The face of the target considered here posed a mixed chemical problem. Two helices and the neighbouring strands and loops presented a cluster of arginines (Arg52, Arg53, Arg80 and Arg122) beside a greasy, partly aromatic surface formed by Tyr56, Met59, Val60, Trp65 and Tyr126, with the acidic residues Asp54, Glu61 and Asp63 set among them. A binder therefore had to offer negative charge and nonpolar surface in close proximity, each in the right place. The target was an NlpC/P60 domain-containing protein from Burkholderiales. The complexes and the binding outcomes described below were all computed from models of target and binder, and none was measured.

Target sequence: MNATDANRYIGLPWRSGARGPDAFDCWGLLAWVQVHHFGVALPDLPSFLDDRRDLYQAMVETDRWRVVPTAFHGCGVLLRGGDRPHVGVYLEIDSGGVLHAQEGSGVVWTELRNLKRMGYPRASWYRL

The starting design was a 63-residue minibinder that met this surface with its second and third helices. On helix 2, Glu27, Asp28, Asp31 and Glu34 faced the target's arginines, while Phe35 and Tyr38 lay over the target helix carrying Arg53, Tyr56 and Gln57. On helix 3, Arg53, Arg56, Leu57, Ile60 and Phe61 covered the region around Val60 and Tyr126. This design was the first reference.

Starting design: MSVSREEIEELREALIEYLKSLDFTEEDKIDAEEFLEYLIEKNPDDLEKIRDRFLRLLEIFRN

The two are predicted to dock like this:
């Protein structure tokens, strides 16, 4: 997955429960990118409309989330320390960053060096 | 399988005590406790599922 591919997602709307191709929530974007660009299938899971516990339920239902000490191209990212936990995909594009679907903003690219300043003080990396 | 309220409370207390023994941030502990209540609500008759899912979240939280 290269910069041209990533740019096609940026600006797509966020919608709770959306699984693509025209709108995503955070899990939906991650699952879509994993299937279509990395050949990895994540489980189909219910909407995250109601609380952060549905995100944690999604993560614990799969046996895929294996913590790694260093981010790598296509790894899963758990972002904590903000108003609610959030997921995205790390891409080694330019200086590296996270592609994620954010409520109110849609699909955005957040450079790694800007994560803390953009409201994501805690990032963890996972092999999916 | 029918599970008593006392069995649920015993499991809850054991899992909370285990969580408190771990070196997590206060934020992680609050999230984990909230998730435990969610697991109990969703799985009122399945002690093994409550335990397994909770422990799995703690693995995910481990840095």
């Amino acid at each position: 997955m290269n910069a041209t591919d990533a740019n096609r997602y940026i600006g797509l709307p966020w919608r709770s429960g959306a699984r693509g191709p025209d709108a995503f929530d955070c899990w939906g974007l991650l699952a879509w990118v994993q299937v279509h660009h990395f050949g990895v299938a994540l489980p189909d899971l219910p909407s995250f409309l109601d609380d952060r516990r549905d995100l944690y339920q999604a993560m614990v239902e799969t046996d895929r989330w294996r913590v790694v000490p260093t981010a790598f191209h296509g790894c899963g990212v758990l972002l904590r320390g903000g108003d609610r936990p959030h997921v995205g995909v790390y891409l080694e594009i330019d200086s590296g960053g996270v592609l994620h679907a954010q409520e109110g903003s849609g699909v955005v690219w957040t450079e790694l060096r800007n994560l803390k300043r953009m409201g994501y003080p805690r990032a963890s990396w996972y092999r999916l | 399988m029918s599970v008593s309220r006392e069995e649920i409370e015993e499991l809850r207390e054991a899992l909370i005590e285990y969580l408190k023994s771990l070196d997590f941030t206060e934020e992680d502990k609050i999230d984990a406790e909230e998730f435990l209540e969610y697991l109990i609500e969703k799985n009122p008759d399945d002690l093994e599922k409550i335990r397994d899912r909770f422990l799995r979240l703690l693995e995910i939280f481990r840095n």

The first mutation was tyrosine 38 to arginine, on helix 2. Swapping it in was predicted to leave a much weaker binder of the target. In the reference, Tyr38 rested against the target's Arg53 and Gln57 and hydrogen-bonded to its Asp54. The mutant gave no dependable placement on the target, so no replacement contacts could be read. The loss of the aromatic ring, with a positive charge brought close to target arginines, probably contributed.

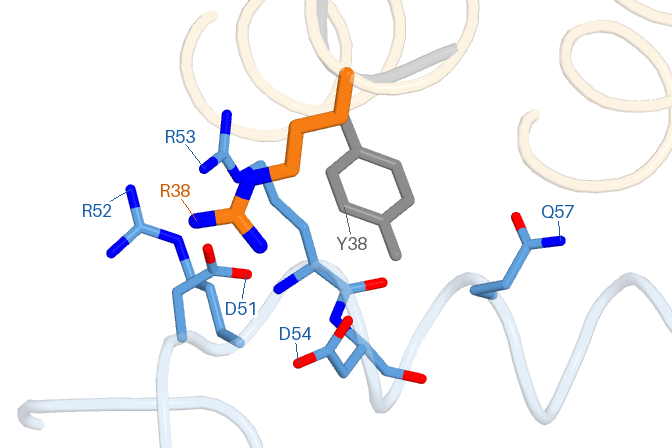
Tyrosine 38 to arginine, with the old side chain in gray, the new one in orange and target residues including Arg53, Asp54 and Gln57 in blue, the mutant being laid onto the earlier pose. Throughout, dashed lines are the polar contacts of just the one model drawn; some don't hold up in repeat predictions, and the text doesn't count them.

The next mutant carried tyrosine 38 to asparagine in the same reference. Binding to the target was predicted to get worse. Asn38 held no lasting contact with the target. Elsewhere, Asp31 lost its hydrogen bond to Tyr56, Glu34 its salt bridge with Arg52, and Ile60 its backbone hydrogen bond to Tyr126. New contacts from Phe61 to Arg80 and from Asn63 to Val67 and Ser124 evidently did not compensate. Asparagine is polar but small and has no ring, which may be why it could not stand in for tyrosine.

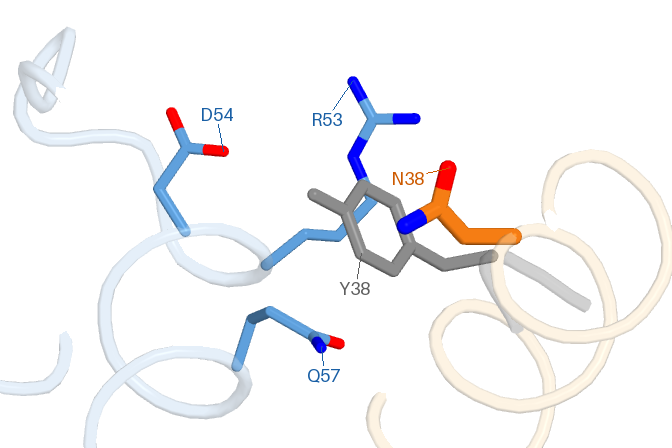
Tyrosine 38 to asparagine, shown beside the target's Arg53, Asp54 and Gln57.

Phenylalanine 61 to tyrosine, near the end of helix 3, was modelled next. The mutation left the binder's predicted hold on the target much looser than the reference's. Phe61 had packed against the target's Tyr56 and Arg80, whereas the tyrosine mutant yielded no pose that could be trusted. The two side chains differ only by a hydroxyl group, so this polar addition may have been poorly tolerated, though the contacts could not confirm it.

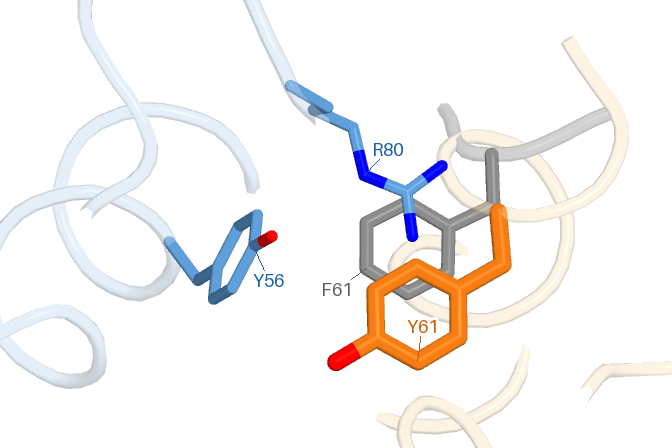
Phenylalanine 61 to tyrosine, shown beside the target's Tyr56 and Arg80.

In the following mutant, phenylalanine 35 on helix 2 became alanine. The predicted interaction was severely undermined. Phe35 had covered the target's Arg53, Tyr56, Gln57 and Val60, and with alanine the complex could no longer be placed with confidence. The likely reason is size: a single methyl group cannot cover the surface that a phenyl ring does.

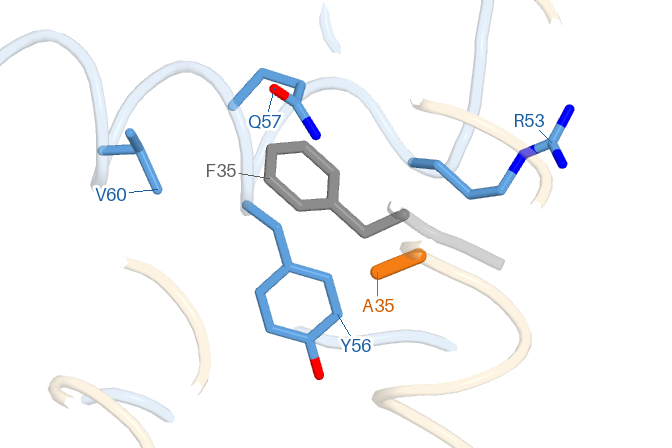
Phenylalanine 35 to alanine, shown beside the target's Arg53, Tyr56, Gln57 and Val60.

Arginine 53 to phenylalanine altered the binder's helix 3. This mutant was predicted to be a far weaker binder than the reference. The binder's Arg53 had packed against the target's Val60 and Glu61 and formed a salt bridge with Glu61. Phenylalanine cannot form that salt bridge, but as the mutant gave no reliable pose, the contacts did not establish whether its loss was the cause.

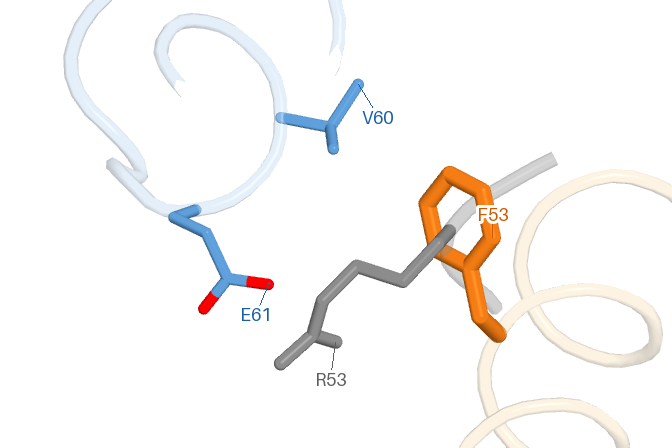
Arginine 53 to phenylalanine on the binder, laid onto the earlier pose beside the target's Val60 and Glu61.

Attention then moved to the loop after helix 2, with asparagine 43 to tyrosine. Swapping in this mutation was predicted to leave a stronger binder of the target. Asn43 had made no lasting contact, while Tyr43 hydrogen-bonded to the target's Gln57. A larger side chain that still carried a polar group plausibly turned an idle position into a useful one. This mutant became the reference.

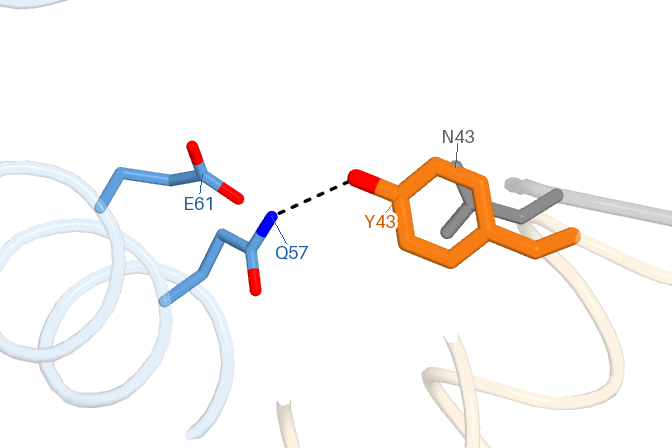
Asparagine 43 to tyrosine, shown beside the target's Gln57 and Glu61.

Glutamate 59 to isoleucine, on helix 3, was then introduced into the new reference. Binding was predicted to get worse. Glu59 had only grazed the target's Val67, and Ile59 made no steady contact at all. The one other recorded change was that the neighbouring Ile60 no longer packed against Trp65. That loss may account for the result, although the contacts do not show how the mutation caused it.

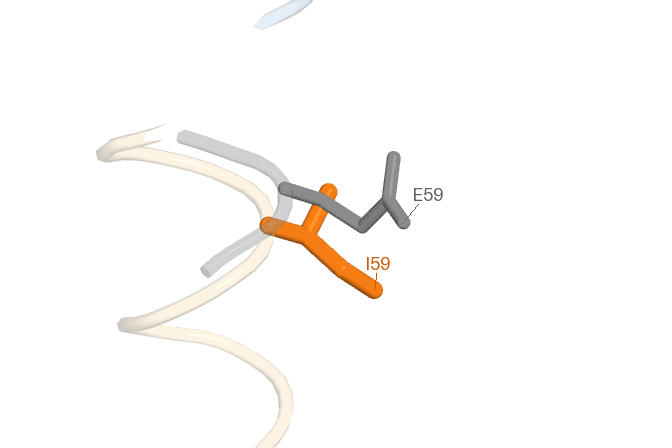
Glutamate 59 to isoleucine, a position with no target residue close enough to be drawn.

Phenylalanine 61 was next changed to proline. This left the predicted hold on the target much looser than the reference's. The packing of Phe61 against Tyr56 and Arg80 had no identifiable successor, because the mutant's pose was not dependable. Proline lacks an aromatic ring and fits poorly within helices, and either property could have been responsible.

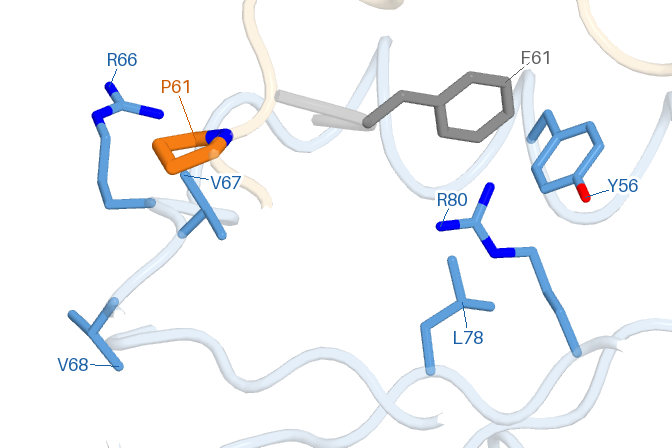
Phenylalanine 61 to proline, laid onto the earlier pose beside target residues including Tyr56, Leu78 and Arg80.

The same position was also tested with phenylalanine 61 to valine. The predicted interaction was again undermined, though not drastically. Val61 still packed against the target's Tyr56, but no longer against Arg80, to which only its backbone now hydrogen-bonded. Arg56 gained a hydrogen bond to the backbone of Trp65. Valine is nonpolar but smaller than phenylalanine and not aromatic, which probably explains the poorer cover.

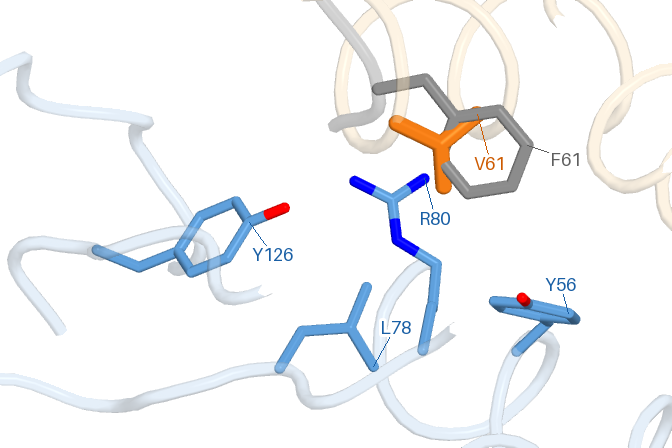
Phenylalanine 61 to valine, shown beside the target's Tyr56, Leu78, Arg80 and Tyr126.

The next mutation returned to the binder's position 53, arginine 53 to tyrosine. This mutant was predicted to be a stronger binder than the reference. The salt bridge with the target's Glu61 was given up, but Tyr53 packed against Gln57, Val60 and Glu61. Glu34 also came to lie against the target's Arg53, and Arg56 hydrogen-bonded to the backbone of Val60. A ring with a polar hydroxyl may suit this mixed surface better than a bare phenyl, but the earlier phenylalanine was judged in a different reference, so the comparison is not exact. The tyrosine mutant was carried forward.

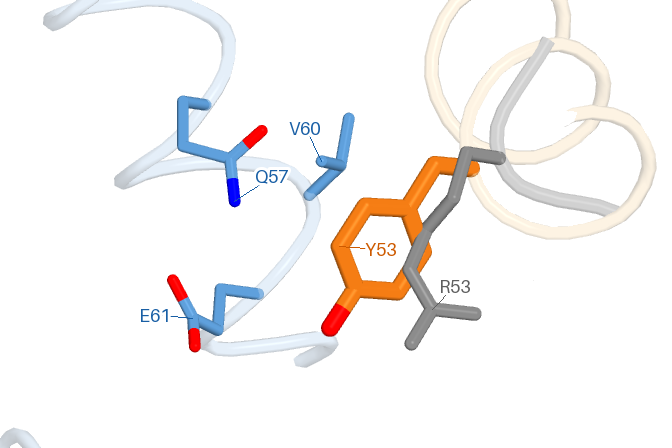
Arginine 53 to tyrosine on the binder, shown beside the target's Gln57, Val60 and Glu61.

Glutamate 34 to aspartate, on helix 2, followed. Swapping it in was predicted to leave a stronger binder again. Glu34 had formed a salt bridge with the target's Arg52 and packed against Arg53; Asp34 formed its salt bridge with Arg53 instead. The negative charge that suits these arginines was kept, but the contacts did not show why the shorter side chain did better. This mutant became the reference.

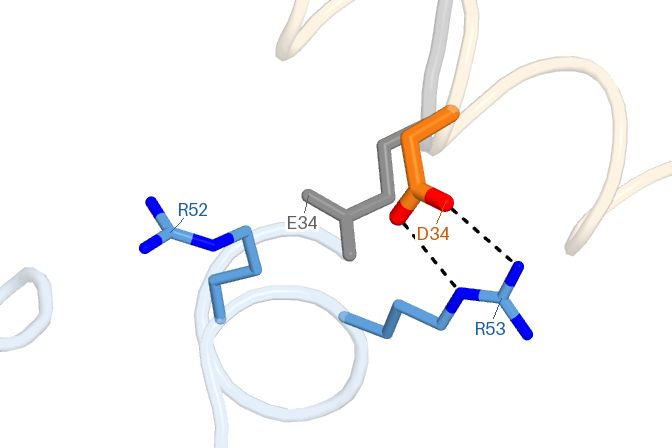
Glutamate 34 to aspartate, shown beside the target's Arg52 and Arg53.

Phenylalanine 35 to serine was then modelled in the updated reference. Binding was predicted to get far worse. Where Phe35 had packed against Tyr56, Gln57 and Val60, Ser35 made only slight contact with Arg53 and Tyr56. Glu27 lost its hydrogen bond to the backbone of Gly81, Asp34 its salt bridge with Arg53, and Tyr53 its packing on Gln57. Tyr43 gained a hydrogen bond to Glu61 and Asn63 gained packing on Val67. Serine is small and polar, and so probably a poor substitute at a nonpolar contact.

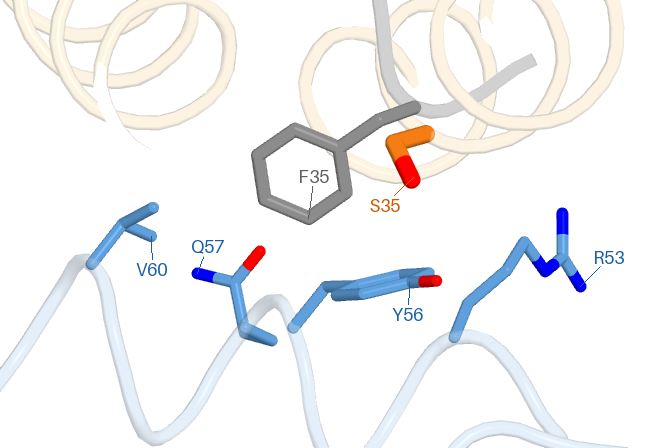
Phenylalanine 35 to serine, shown beside the target's Arg53, Tyr56, Gln57 and Val60.

On helix 3, leucine 57 was changed to phenylalanine. The predicted hold on the target became much looser than the reference's. Leu57 had packed against Tyr56 and Val60, but Phe57 kept only Tyr56. Phe61 gained contact with Leu78, while Glu27 lost its hydrogen bond to the backbone of Gly81. The larger ring was probably too bulky for a space that leucine had filled.

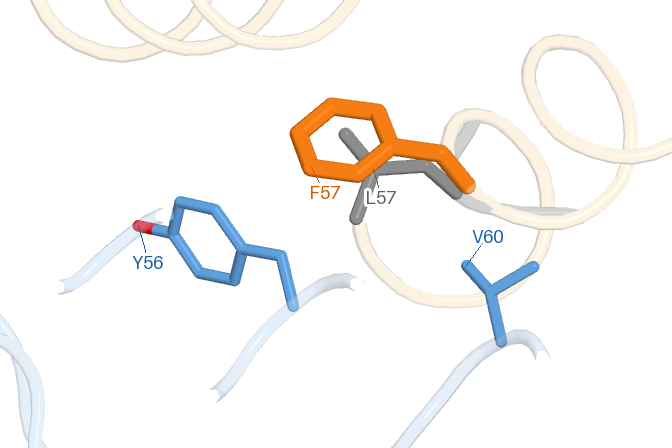
Leucine 57 to phenylalanine, shown beside the target's Tyr56 and Val60.

Glutamate 27 to serine, on helix 2, came next. The predicted interaction was essentially undisturbed, and the reference was retained. Glu27 had hydrogen-bonded to the backbone of Gly81 and formed a salt bridge with Arg122; Ser27 held neither, while Asp31 gained packing on Arg52. Asp28 still paired with Arg122, which may have softened the loss of charge.

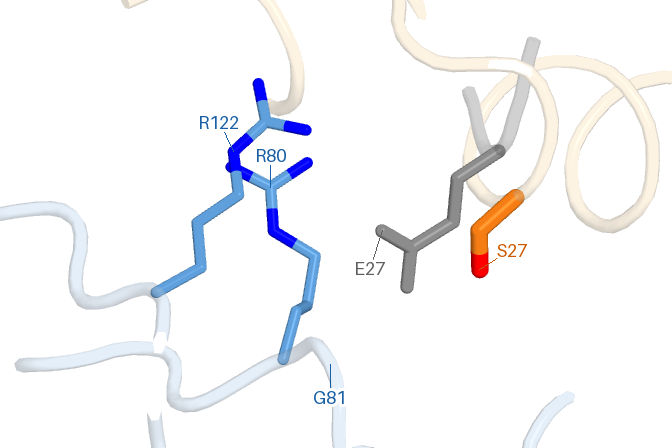
Glutamate 27 to serine, shown beside the target's Arg80, Gly81 and Arg122.

Aspartate 34 to tyrosine revisited a position already altered. This mutant was predicted to be a weaker binder than the reference. Tyr34 packed against the target's Arg52 and Arg53, but the salt bridge between Asp34 and Arg53 was gone. Contact alone apparently did not replace the negative charge.

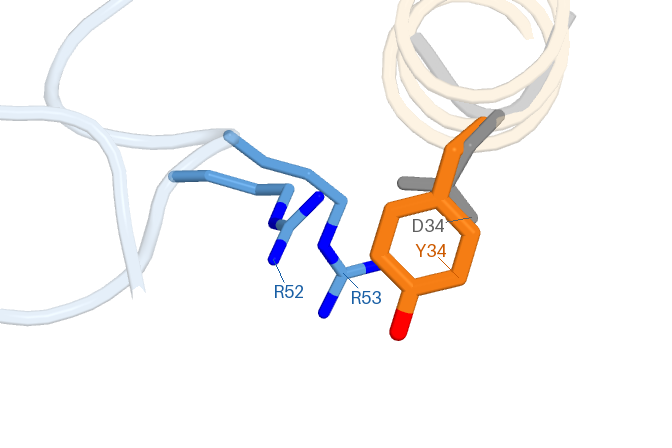
Aspartate 34 to tyrosine, shown beside the target's Arg52 and Arg53.

Aspartate 28 to glycine was the last mutation examined. Swapping it in was predicted to leave a far weaker binder of the target. Asp28 had formed salt bridges with both Arg80 and Arg122, and the mutant gave no trustworthy pose. Glycine has no side chain with which to answer those two positive charges, the most likely reason for the collapse.

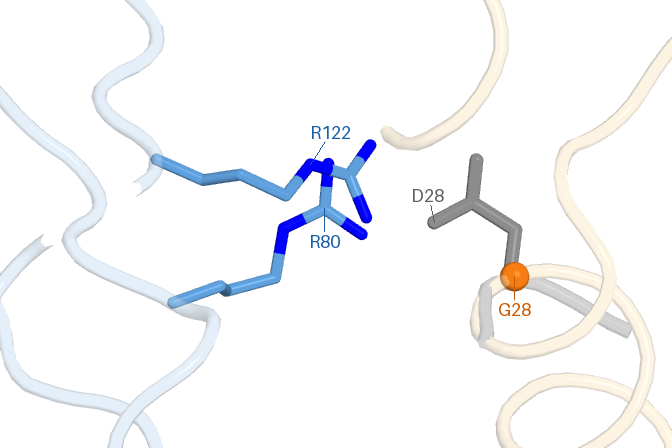
Aspartate 28 to glycine, laid onto the earlier pose beside the target's Arg80 and Arg122.

The best design overall was therefore the one carrying asparagine 43 to tyrosine, arginine 53 to tyrosine and glutamate 34 to aspartate, and it was predicted to bind far more strongly than the starting design.

Final design: MSVSREEIEELREALIEYLKSLDFTEEDKIDAEDFLEYLIEKYPDDLEKIRDYFLRLLEIFRN

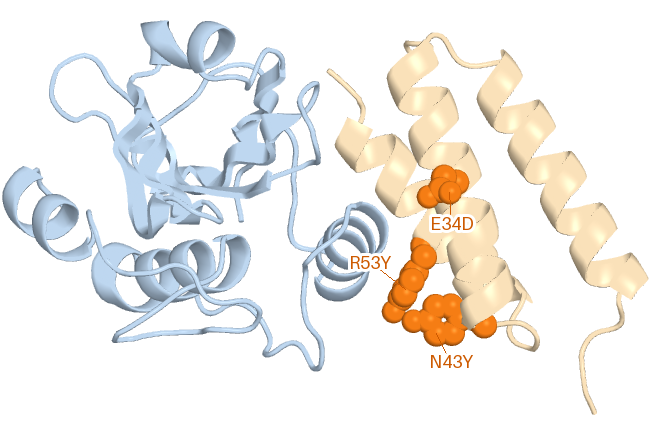
The whole final complex, with the target in pale blue, the binder in pale orange and the side chains changed from the start, at positions 34, 43 and 53, as orange spheres.

Taken together, the predictions favored a binder that set acids against the target's arginines and nonpolar side chains against Tyr56 and Val60. Asp28, facing Arg80 and Arg122, appeared essential, at least against glycine. Position 34 favored a negative charge, with aspartate ahead of glutamate and tyrosine behind the aspartate. Glu27 seemed replaceable, since serine was predicted to do about as well.

Among the nonpolar positions, 35 called for a large side chain, and both alanine and serine were very costly. Position 57 favored leucine over the bulkier phenylalanine. Position 61 favored phenylalanine itself: valine was the mildest of its replacements, while tyrosine and proline were far worse. Tyrosine was favored at 38, where neither arginine nor asparagine sufficed, and also at 43 and 53, where it met Gln57 and, from 53, Val60 and Glu61 as well. Phenylalanine at 53 fared badly, although in an earlier reference, so an aromatic ring alone should not be assumed to be enough there. Isoleucine at 59 was best avoided, for reasons the contacts left largely open. Ile60 and Arg56 were never varied, but in the final model Ile60 packed against Met59, Val60, Trp65 and Tyr126, and Arg56 paired with Asp63, which makes both reasonable to keep.